Client: The target is YdhG-like domain-containing protein, from Burkholderiales, and the binder is a nanobody; both are numbered straight along the chain.
Target sequence: MVTLDEAIKWGHLVYLSNGPVLLIRAEESRVLFGFWRGQRLREMDPLLKPGGKYEMATKEFREGDEVNAVLSRRLAKEAVRLNKTLGDPTKL
Starting nanobody: QVQLVETGGGLVQPGGSLRLSCTASGFTFKILLATWYRQAPGKQRELVAVIILILGKENYTDSVRGRFTISRDNTKNMVYLQMNSLKPEDTAVYYCNVNPQGSWGQGTQVTVSS

Structure prediction before any mutation:
Amino acid sequence: MVTLDEAIKWGHLVYLSNGPVLLIRAEESRVLFGFWRGQRLREMDPLLKPGGKYEMATKEFREGDEVNAVLSRRLAKEAVRLNKTLGDPTKL
Amino acid sequence: QVQLVETGGGLVQPGGSLRLSCTASGFTFKILLATWYRQAPGKQRELVAVIILILGKENYTDSVRGRFTISRDNTKNMVYLQMNSLKPEDTAVYYCNVNPQGSWGQGTQVTVSS
Repeated sequence: MVTLDEAIKWGHLVYLSNGPVLLIRAEESRVLFGFWRGQRLREMDPLLKPGGKYEMATKEFREGDEVNAVLSRRLAKEAVRLNKTLGDPTKL
Repeated sequence: QVQLVETGGGLVQPGGSLRLSCTASGFTFKILLATWYRQAPGKQRELVAVIILILGKENYTDSVRGRFTISRDNTKNMVYLQMNSLKPEDTAVYYCNVNPQGSWGQGTQVTVSS
């Protein structure tokens, strides 16, 4: 089972494991779900949109959207594995 | 703007149980992340429990593990904290936060004493 260190910061959650892994941020009409190495996860989830710094990619959930918890856990596990293998995504 | 109302606190003897509720209003989508914090007089607010529904994970601070259970009603914008085997050290004002929006409710007082 993947181990995630939890950090909560100013209205959103940041998970840490050998550097930042993912964030969950609630906005007025959507929830953002993003990964610091999300560009590498796009084969698993093409809805992740590249953008921002580093290799970030995010997707959004709005009212009525389905949440695929199985896919979400698989993305998180792979992101943790990538940090372990490649190091902190915010450092070269 | 999300508004949070915590309820269910009260005075209880050591070993007793309480169930706290958190009602979110002004919220237009499902609860995907929820937390409970507590603050005793003269202490910093501390994390008690978290549920991360998008990942199917929950976690607790060590002092409450095995005694407290965080949960959510999937059909309502409500979050719960079931507190069992209460101790005087659990005395505090309890606050929830739902899909963290940077705002807090007034909290609900829990007092555990003989």
Every structure and every effect on binding here is computed, read from a structure prediction model's scoring of the interface, and none is measured. First round: does K57Y+P100S damage the interface between this nanobody and the target?

Consultant: No, the pair likely benefits binding, and it becomes the reference. K57, in CDR2, only grazes the target's V2. Y57 lies against the target's T3 and L4, and its side chain hydrogen-bonds to L4's backbone. In CDR3, P100 rests on the target's G11, while S100's side chain hydrogen-bonds to I24's backbone. Tyrosine probably helps by offering both an aromatic face and a polar group, but the two swaps can't be separated.

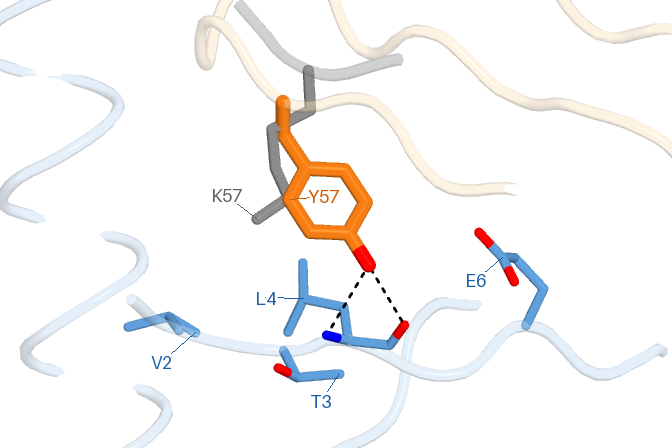
K57Y near the target's V2, T3, L4 and E6, with the old side chain gray, the new one orange and the target's residues blue. Here and below, any dashes link polar atoms that lie close in one sampled model; a bond that most other predictions lack is treated as absent in the text.

Client: Is binding worse or better with F29Y+L32V, both in CDR1?

Consultant: Worse, by the prediction, so the reference stays. F29 sits on the target's S29, R30 and V31; Y29 moves over to A26, E27, E28 and S29. L32 touches V31, F61 and V67, but V32 keeps only V31, and the whole binder shifts. Valine is smaller than leucine, which may be why it covers less.

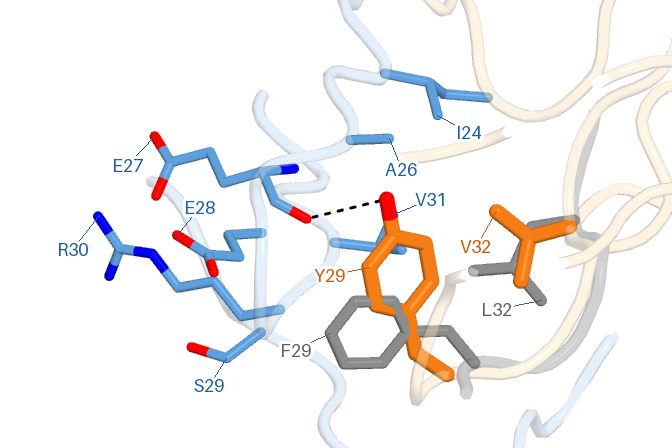
F29Y and L32V beside the target's I24, A26, E27, E28, S29, R30 and V31.

Client: Is the N59L+N99W variant a stronger binder than the reference?

Consultant: No, it is predicted to be weaker, and it is dropped. In CDR2, L59 stays as loosely placed near the target's L4 as N59 was. In CDR3, N99 pairs backbone to backbone with A26 and also touches V31. W99 loses all that and lands on I8, H12 and L13, in a shifted pose. Tryptophan is probably too bulky for asparagine's place.

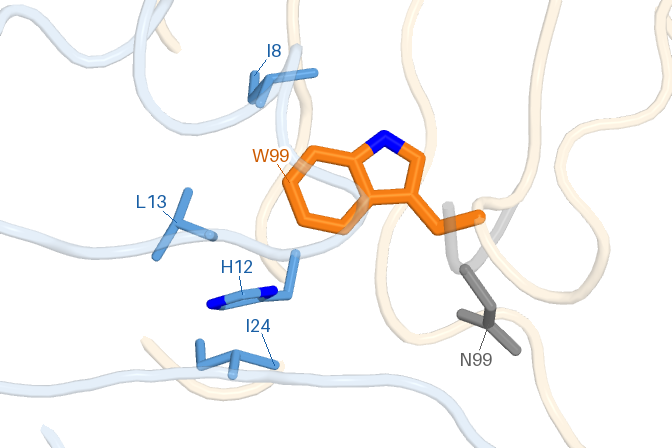
N99W with the target's I8, H12, L13 and I24, the old binder laid onto the new pose.

Client: If I try L33N+N59R, what outcome for binding do you anticipate?

Consultant: A decline, so the reference holds. N33, in CDR1, replaces leucine's contact on the target's Y15 with a hydrogen bond and still touches I24. R59 gains salt bridges with D5 and E6, plus a side-chain hydrogen bond to L4's backbone. On paper those are gains, so the contacts don't explain the predicted loss.

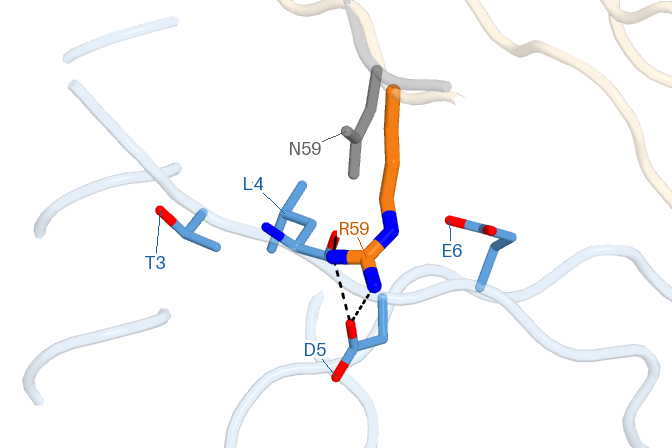
N59R near the target's T3, L4, D5 and E6.

Client: Is T28N+L55E better, worse or the same as the reference for binding?

Consultant: Far worse, according to the model, and the reference stays. T28, in CDR1, rests on the target's E63, and L55, in CDR2, on S72, R73 and A76. With both swaps, the model can no longer place either residue dependably. Glutamate is charged and can't replace leucine's greasy contact, which may be part of the trouble.

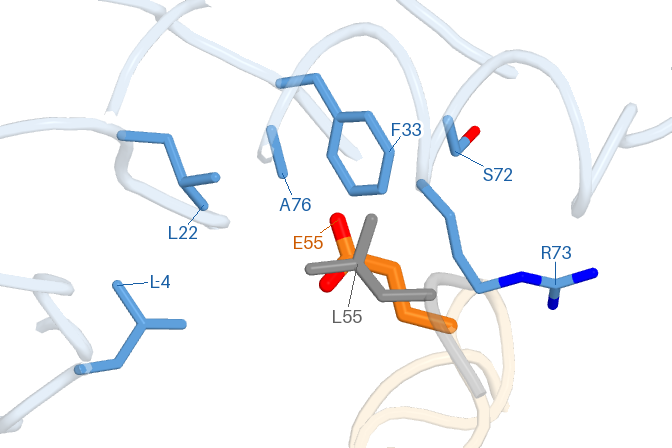
L55E and the target's L4, L22, F33, S72, R73 and A76.

Client: Does T28K+L32W harm the interface?

Consultant: Yes, binding likely suffers, and the pair is not kept. K28 hangs loosely near the target's E63, with no salt bridge. W32 still touches V31 and reaches I24, R25 and A26, but gives up F61 and V67. The pose shifts, and L33 loses I24. The likely reason is size: tryptophan is much larger than leucine.

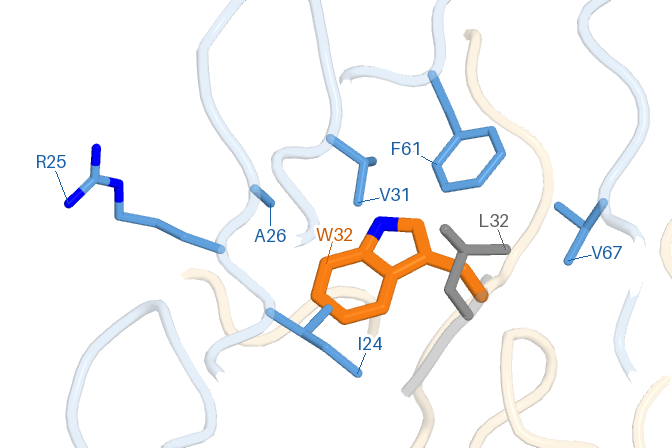
L32W among the target's I24, R25, A26, V31, F61 and V67.

Client: Is binding better or worse with V50R+I54F, both in CDR2?

Consultant: Worse, in the prediction; the reference is unchanged. V50 is only near the target's E6 and Y15, whereas R50 forms a salt bridge with E6 and touches L13. I54 sits among F33, F61, V67 and S72. F54 keeps F33 and S72 and adds I24 and A69, but leaves F61 and V67. The larger ring may fit that greasy patch less well, and the new charge pair doesn't make up the difference.

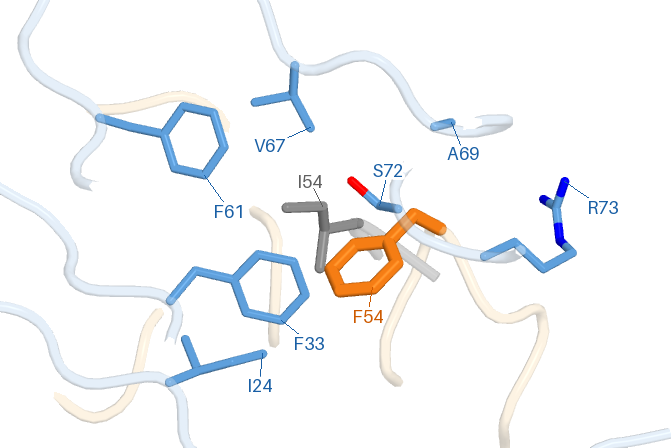
I54F with the target's I24, F33, F61, V67, A69, S72 and R73.

Client: Does L32F+T35I+S100E give a stronger binder than the reference?

Consultant: No, a weaker one is expected, so none of the three is carried forward. F32 keeps the target's V31 but not F61 or V67. I35, in CDR1, merely comes near I8, where T35 had no steady contact. E100's side chain trades its hydrogen bond to I24's backbone for one to L13's, and touches H12. L33 also lets go of I24, so weaker contact around I24 may contribute, though no single swap can be blamed.

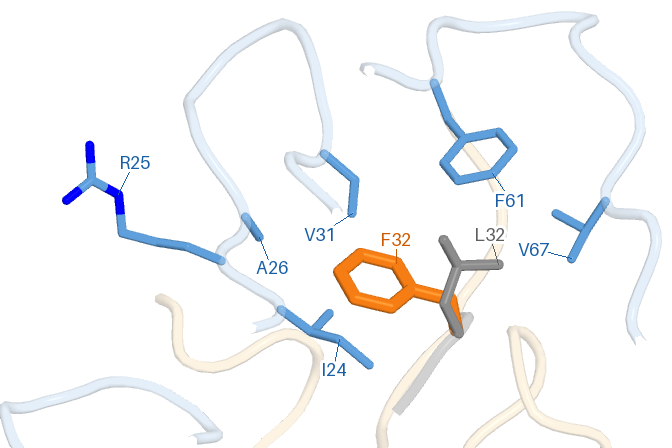
L32F near the target's I24, R25, A26, V31, F61 and V67.

Client: What would you anticipate from F29L+L32R+I52A?

Consultant: A decline, and the reference stays. L29 keeps the target's S29 and R30 and swaps V31 for E63. R32's side chain hydrogen-bonds to the backbones of R62 and D65 and still touches V67, but V31 and F61 are lost. In CDR2, I52 sits firmly on Y15, while A52 is only close to Y15 and I24. A charged side chain replacing a greasy one, and alanine's small size, are both plausible causes of the predicted loss.

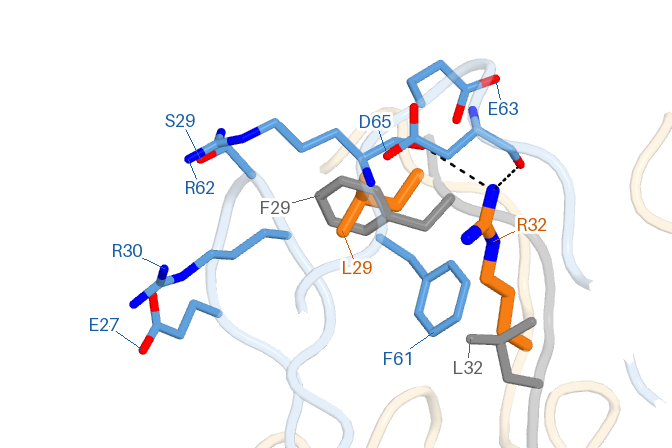
F29L and L32R beside the target's E27, S29, R30, F61, R62, E63 and D65.

Client: Is Y57F+N99S better, worse or the same as the reference?

Consultant: Worse, as modelled, so Y57 and N99 remain. F57 leaves the target's T3 and L4 for M1. S99 loses the backbone pairing with A26, though its side chain hydrogen-bonds to A26's backbone. The pose shifts too. Phenylalanine lacks tyrosine's hydroxyl, so it can't keep the hydrogen bond to L4, a likely part of the loss.

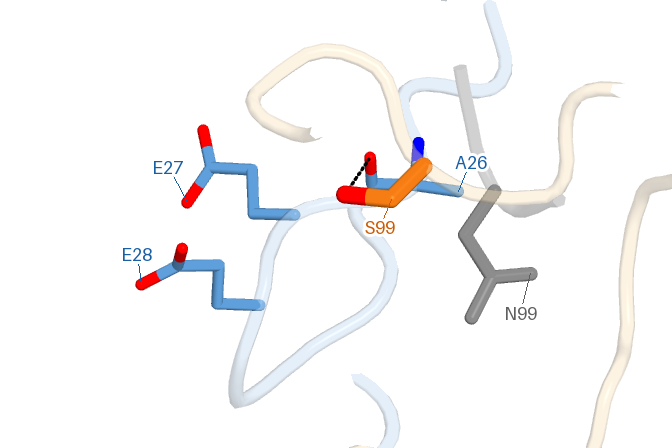
N99S and the target's A26, E27 and E28, the old binder laid onto the new pose.

Client: Does L33I+I52T damage the interface?

Consultant: Yes, binding likely suffers, and neither swap is kept. I33 moves off the target's Y15 and I24 onto L13. T52 is left only near Y15 and I24, and I54 loses S72. Threonine is smaller and more polar than isoleucine, which probably weakens the greasy contact with Y15.

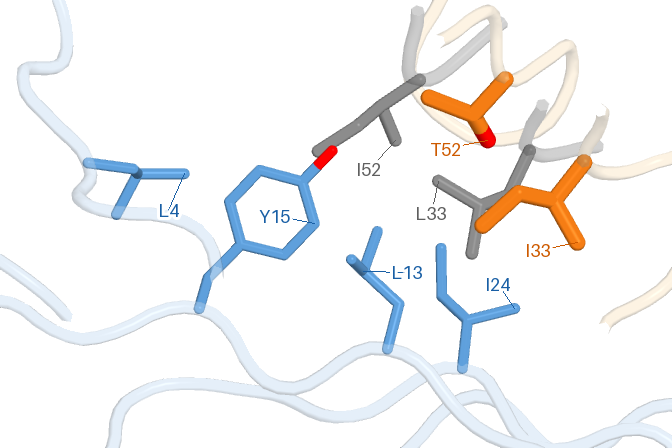
L33I and I52T with the target's L4, L13, Y15 and I24.

Client: Is binding worse or better with F29Y+L32I?

Consultant: Worse, on the model's reckoning; the reference stands. Y29's side chain hydrogen-bonds to the backbone of the target's E28 and keeps S29, but drops R30 and V31. I32 holds V31 and adds I24, yet loses F61 and V67. Y57 also loses L4. One new hydrogen bond probably can't offset that much lost contact.

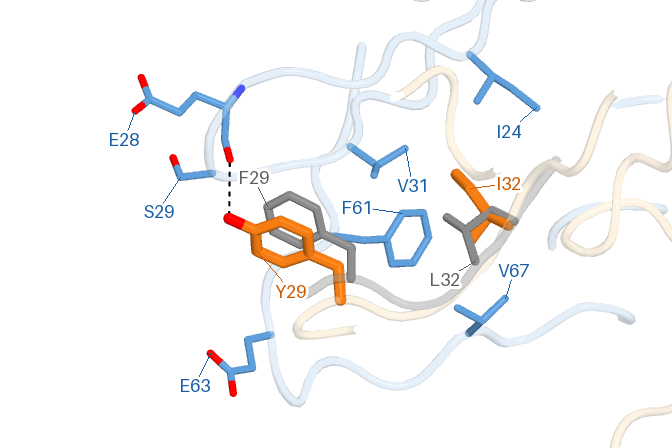
F29Y and L32I among the target's I24, E28, S29, V31, F61, E63 and V67.

Client: Is the Y57H+N99V variant a stronger binder than the reference?

Consultant: No, it is predicted to be about equivalent, so the reference stays. H57 has no steady contact, and V99 loses the backbone pairing and sits loosely near the target's A26, E27 and E28. The pose shifts, bringing the binder's V2 onto E28, L33 onto A26 and L47 onto L4. Those new contacts may compensate, but that is uncertain.

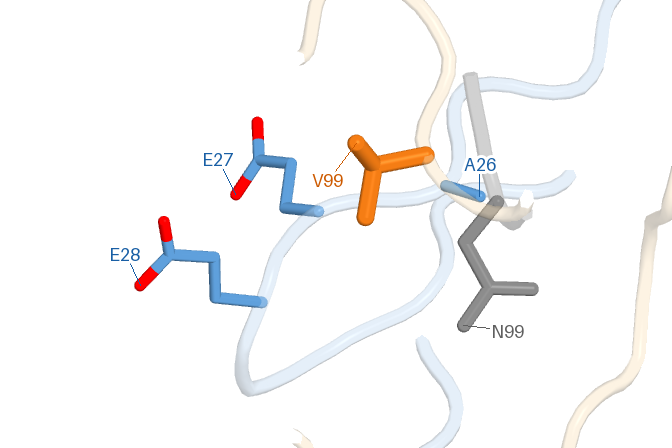
N99V near the target's A26, E27 and E28, the old binder laid onto the new pose.

Client: If I try K30Y+N59W, what happens to binding?

Consultant: A decline is expected, and the pair is dropped. K30, in CDR1, is only near the target's D65 and V67, and Y30 only near D65. W59 is as loosely placed by L4 as N59 was. The pose shifts, with L33 losing I24 and I54 losing S72. Neither large aromatic finds a firm contact to repay its bulk, which may be the reason.

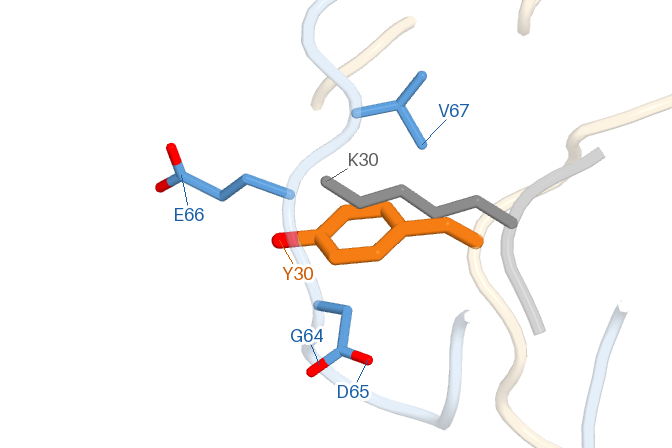
K30Y beside the target's G64, D65, E66 and V67.

Client: Is I54T+N99I better, worse or the same for binding?

Consultant: Worse, by prediction, so the reference is untouched. T54 keeps the target's F33, F61 and V67, and its backbone hydrogen-bonds to S72. I99 gives up the backbone pairing with A26 and moves to E27 and E28, while L55 loses R73 and A76. Threonine is more polar than isoleucine, so it probably suits that greasy patch less.

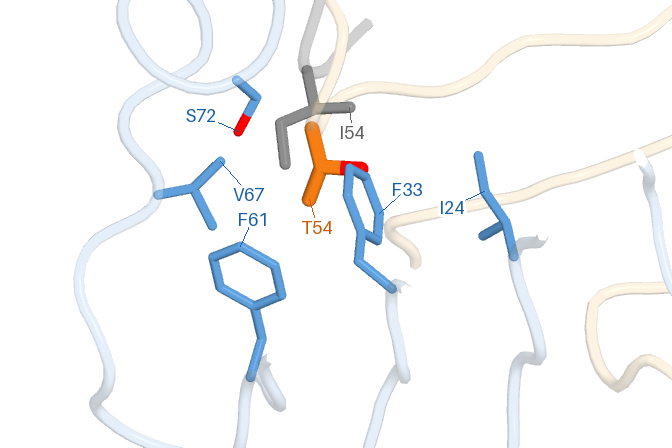
I54T and the target's I24, F33, F61, V67 and S72.

Client: Does K30P+L33S damage the interface?

Consultant: No, it likely benefits binding, and by a large margin; both swaps enter the reference. P30 settles on the target's F61 and V67, which K30 hardly used. S33 is only near Y15 and I24, where L33 had firm contact. Y57 and N59 now both hydrogen-bond to E6. Proline's greasy surface plausibly suits F61 and V67, but the swaps came together, so the credit stays shared.

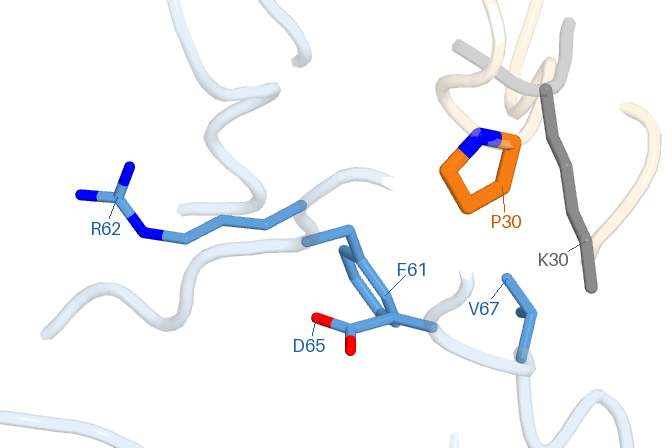
K30P near the target's F61, R62, D65 and V67.

Client: Is binding better or worse with L32F+I54Y?

Consultant: Worse, the model suggests, so L32 and I54 stay. F32 keeps all of leucine's contacts: the target's I24, V31, F61 and V67. Y54 keeps V67 and adds A69, but loses F33 and S72, and Y57 loses its contact with E6. Tyrosine is larger and more polar than isoleucine, a likely poor match for the patch.

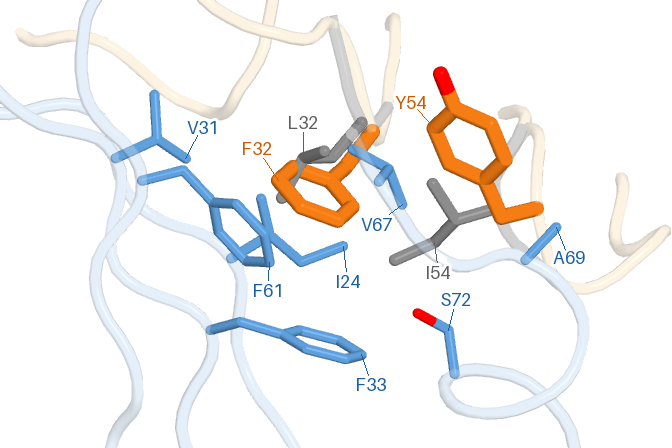
L32F and I54Y with the target's I24, V31, F33, F61, V67, A69 and S72.

Client: Is the L32M+I52M variant stronger than the reference?

Consultant: No, weaker, as predicted, and it is not carried forward. M32 exchanges the target's V31 for F33, and M52 keeps Y15 while adding L22 and I24. Those contacts don't explain the result. Losses elsewhere may matter: T28 leaves E63, L55 leaves S72 and Y57 leaves E6.

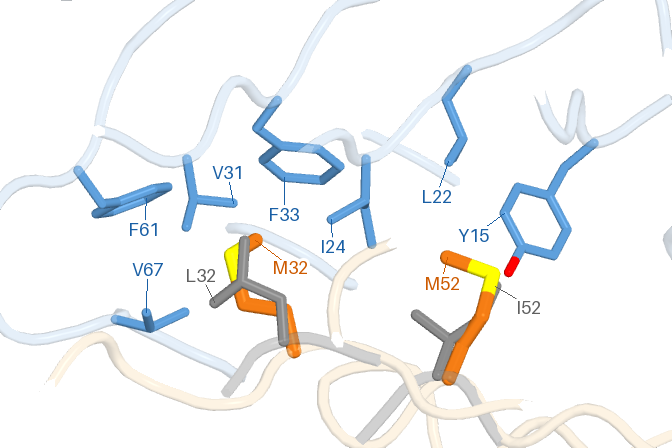
L32M and I52M among the target's Y15, L22, I24, V31, F33, F61 and V67.

Client: What do you anticipate from I52L+L55I+G102P?

Consultant: An improvement, and all three join the reference. L52 keeps the target's Y15 and adds I24. I55 holds the same S72, R73 and A76 as L55 did. P102, in CDR3, comes near A26, where G102 had no steady contact. I54 also regains F61. Leucine keeps isoleucine's greasy character while reaching I24, which may help, but the three swaps can't be separated.

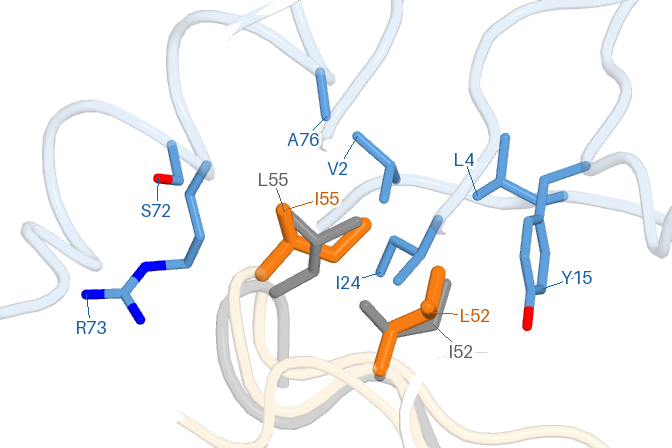
L55I and I52L beside the target's V2, L4, Y15, I24, S72, R73 and A76.

Client: Which design is the best overall?

Consultant: This last reference, predicted to bind far better than the start. It carries K30P, L33S, I52L, L55I, K57Y, P100S and G102P.
Final nanobody: QVQLVETGGGLVQPGGSLRLSCTASGFTFPILSATWYRQAPGKQRELVAVILLIIGYENYTDSVRGRFTISRDNTKNMVYLQMNSLKPEDTAVYYCNVNSQPSWGQGTQVTVSS

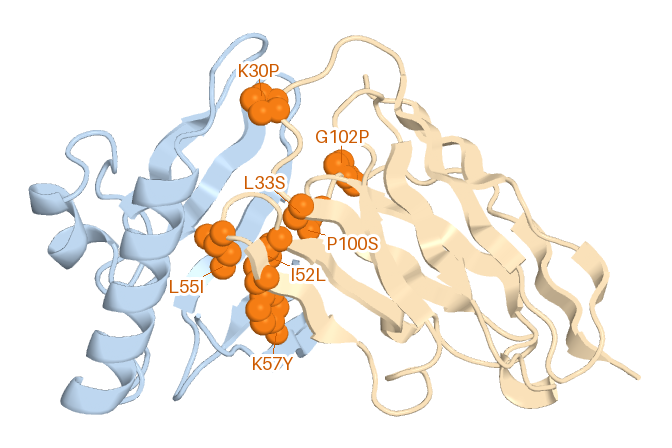
The whole final complex, target pale blue and binder pale orange, with the side chains that differ from the start as orange spheres.

Client: So what does this target want from a binder?

Consultant: The predictions favor greasy side chains of moderate size over its apolar patch. Position 32 favors leucine, against the target's I24, V31 and F61; valine, isoleucine, phenylalanine, methionine, tryptophan and arginine all appear in weaker variants. Position 54 favors isoleucine, against F33, F61 and V67, over phenylalanine, tyrosine or threonine. Position 52 favors leucine, on Y15 and I24, and position 55 leucine or isoleucine, on S72, R73 and A76. Proline at 30 suits F61 and V67, and serine is accepted at 33.

Around the edge, polar groups matter. Y57 serves T3, L4 and E6, N59 bonds to E6, S100 bonds to I24's backbone, and N99 pairs with A26 through its backbone. The case for Y57 and N99 is softer, since Y57H+N99V comes out level. F29 also looks worth keeping, as tyrosine and leucine there appear only in weaker variants.

What to avoid: charge in the greasy patch, undersized or oversized side chains at 32, 52 and 54, and trust in salt bridges alone, since arginine at 50 or 59 pairs with the target's acids in variants still predicted to be weaker. Nearly every swap was made alongside another, so these are leanings, not isolated effects.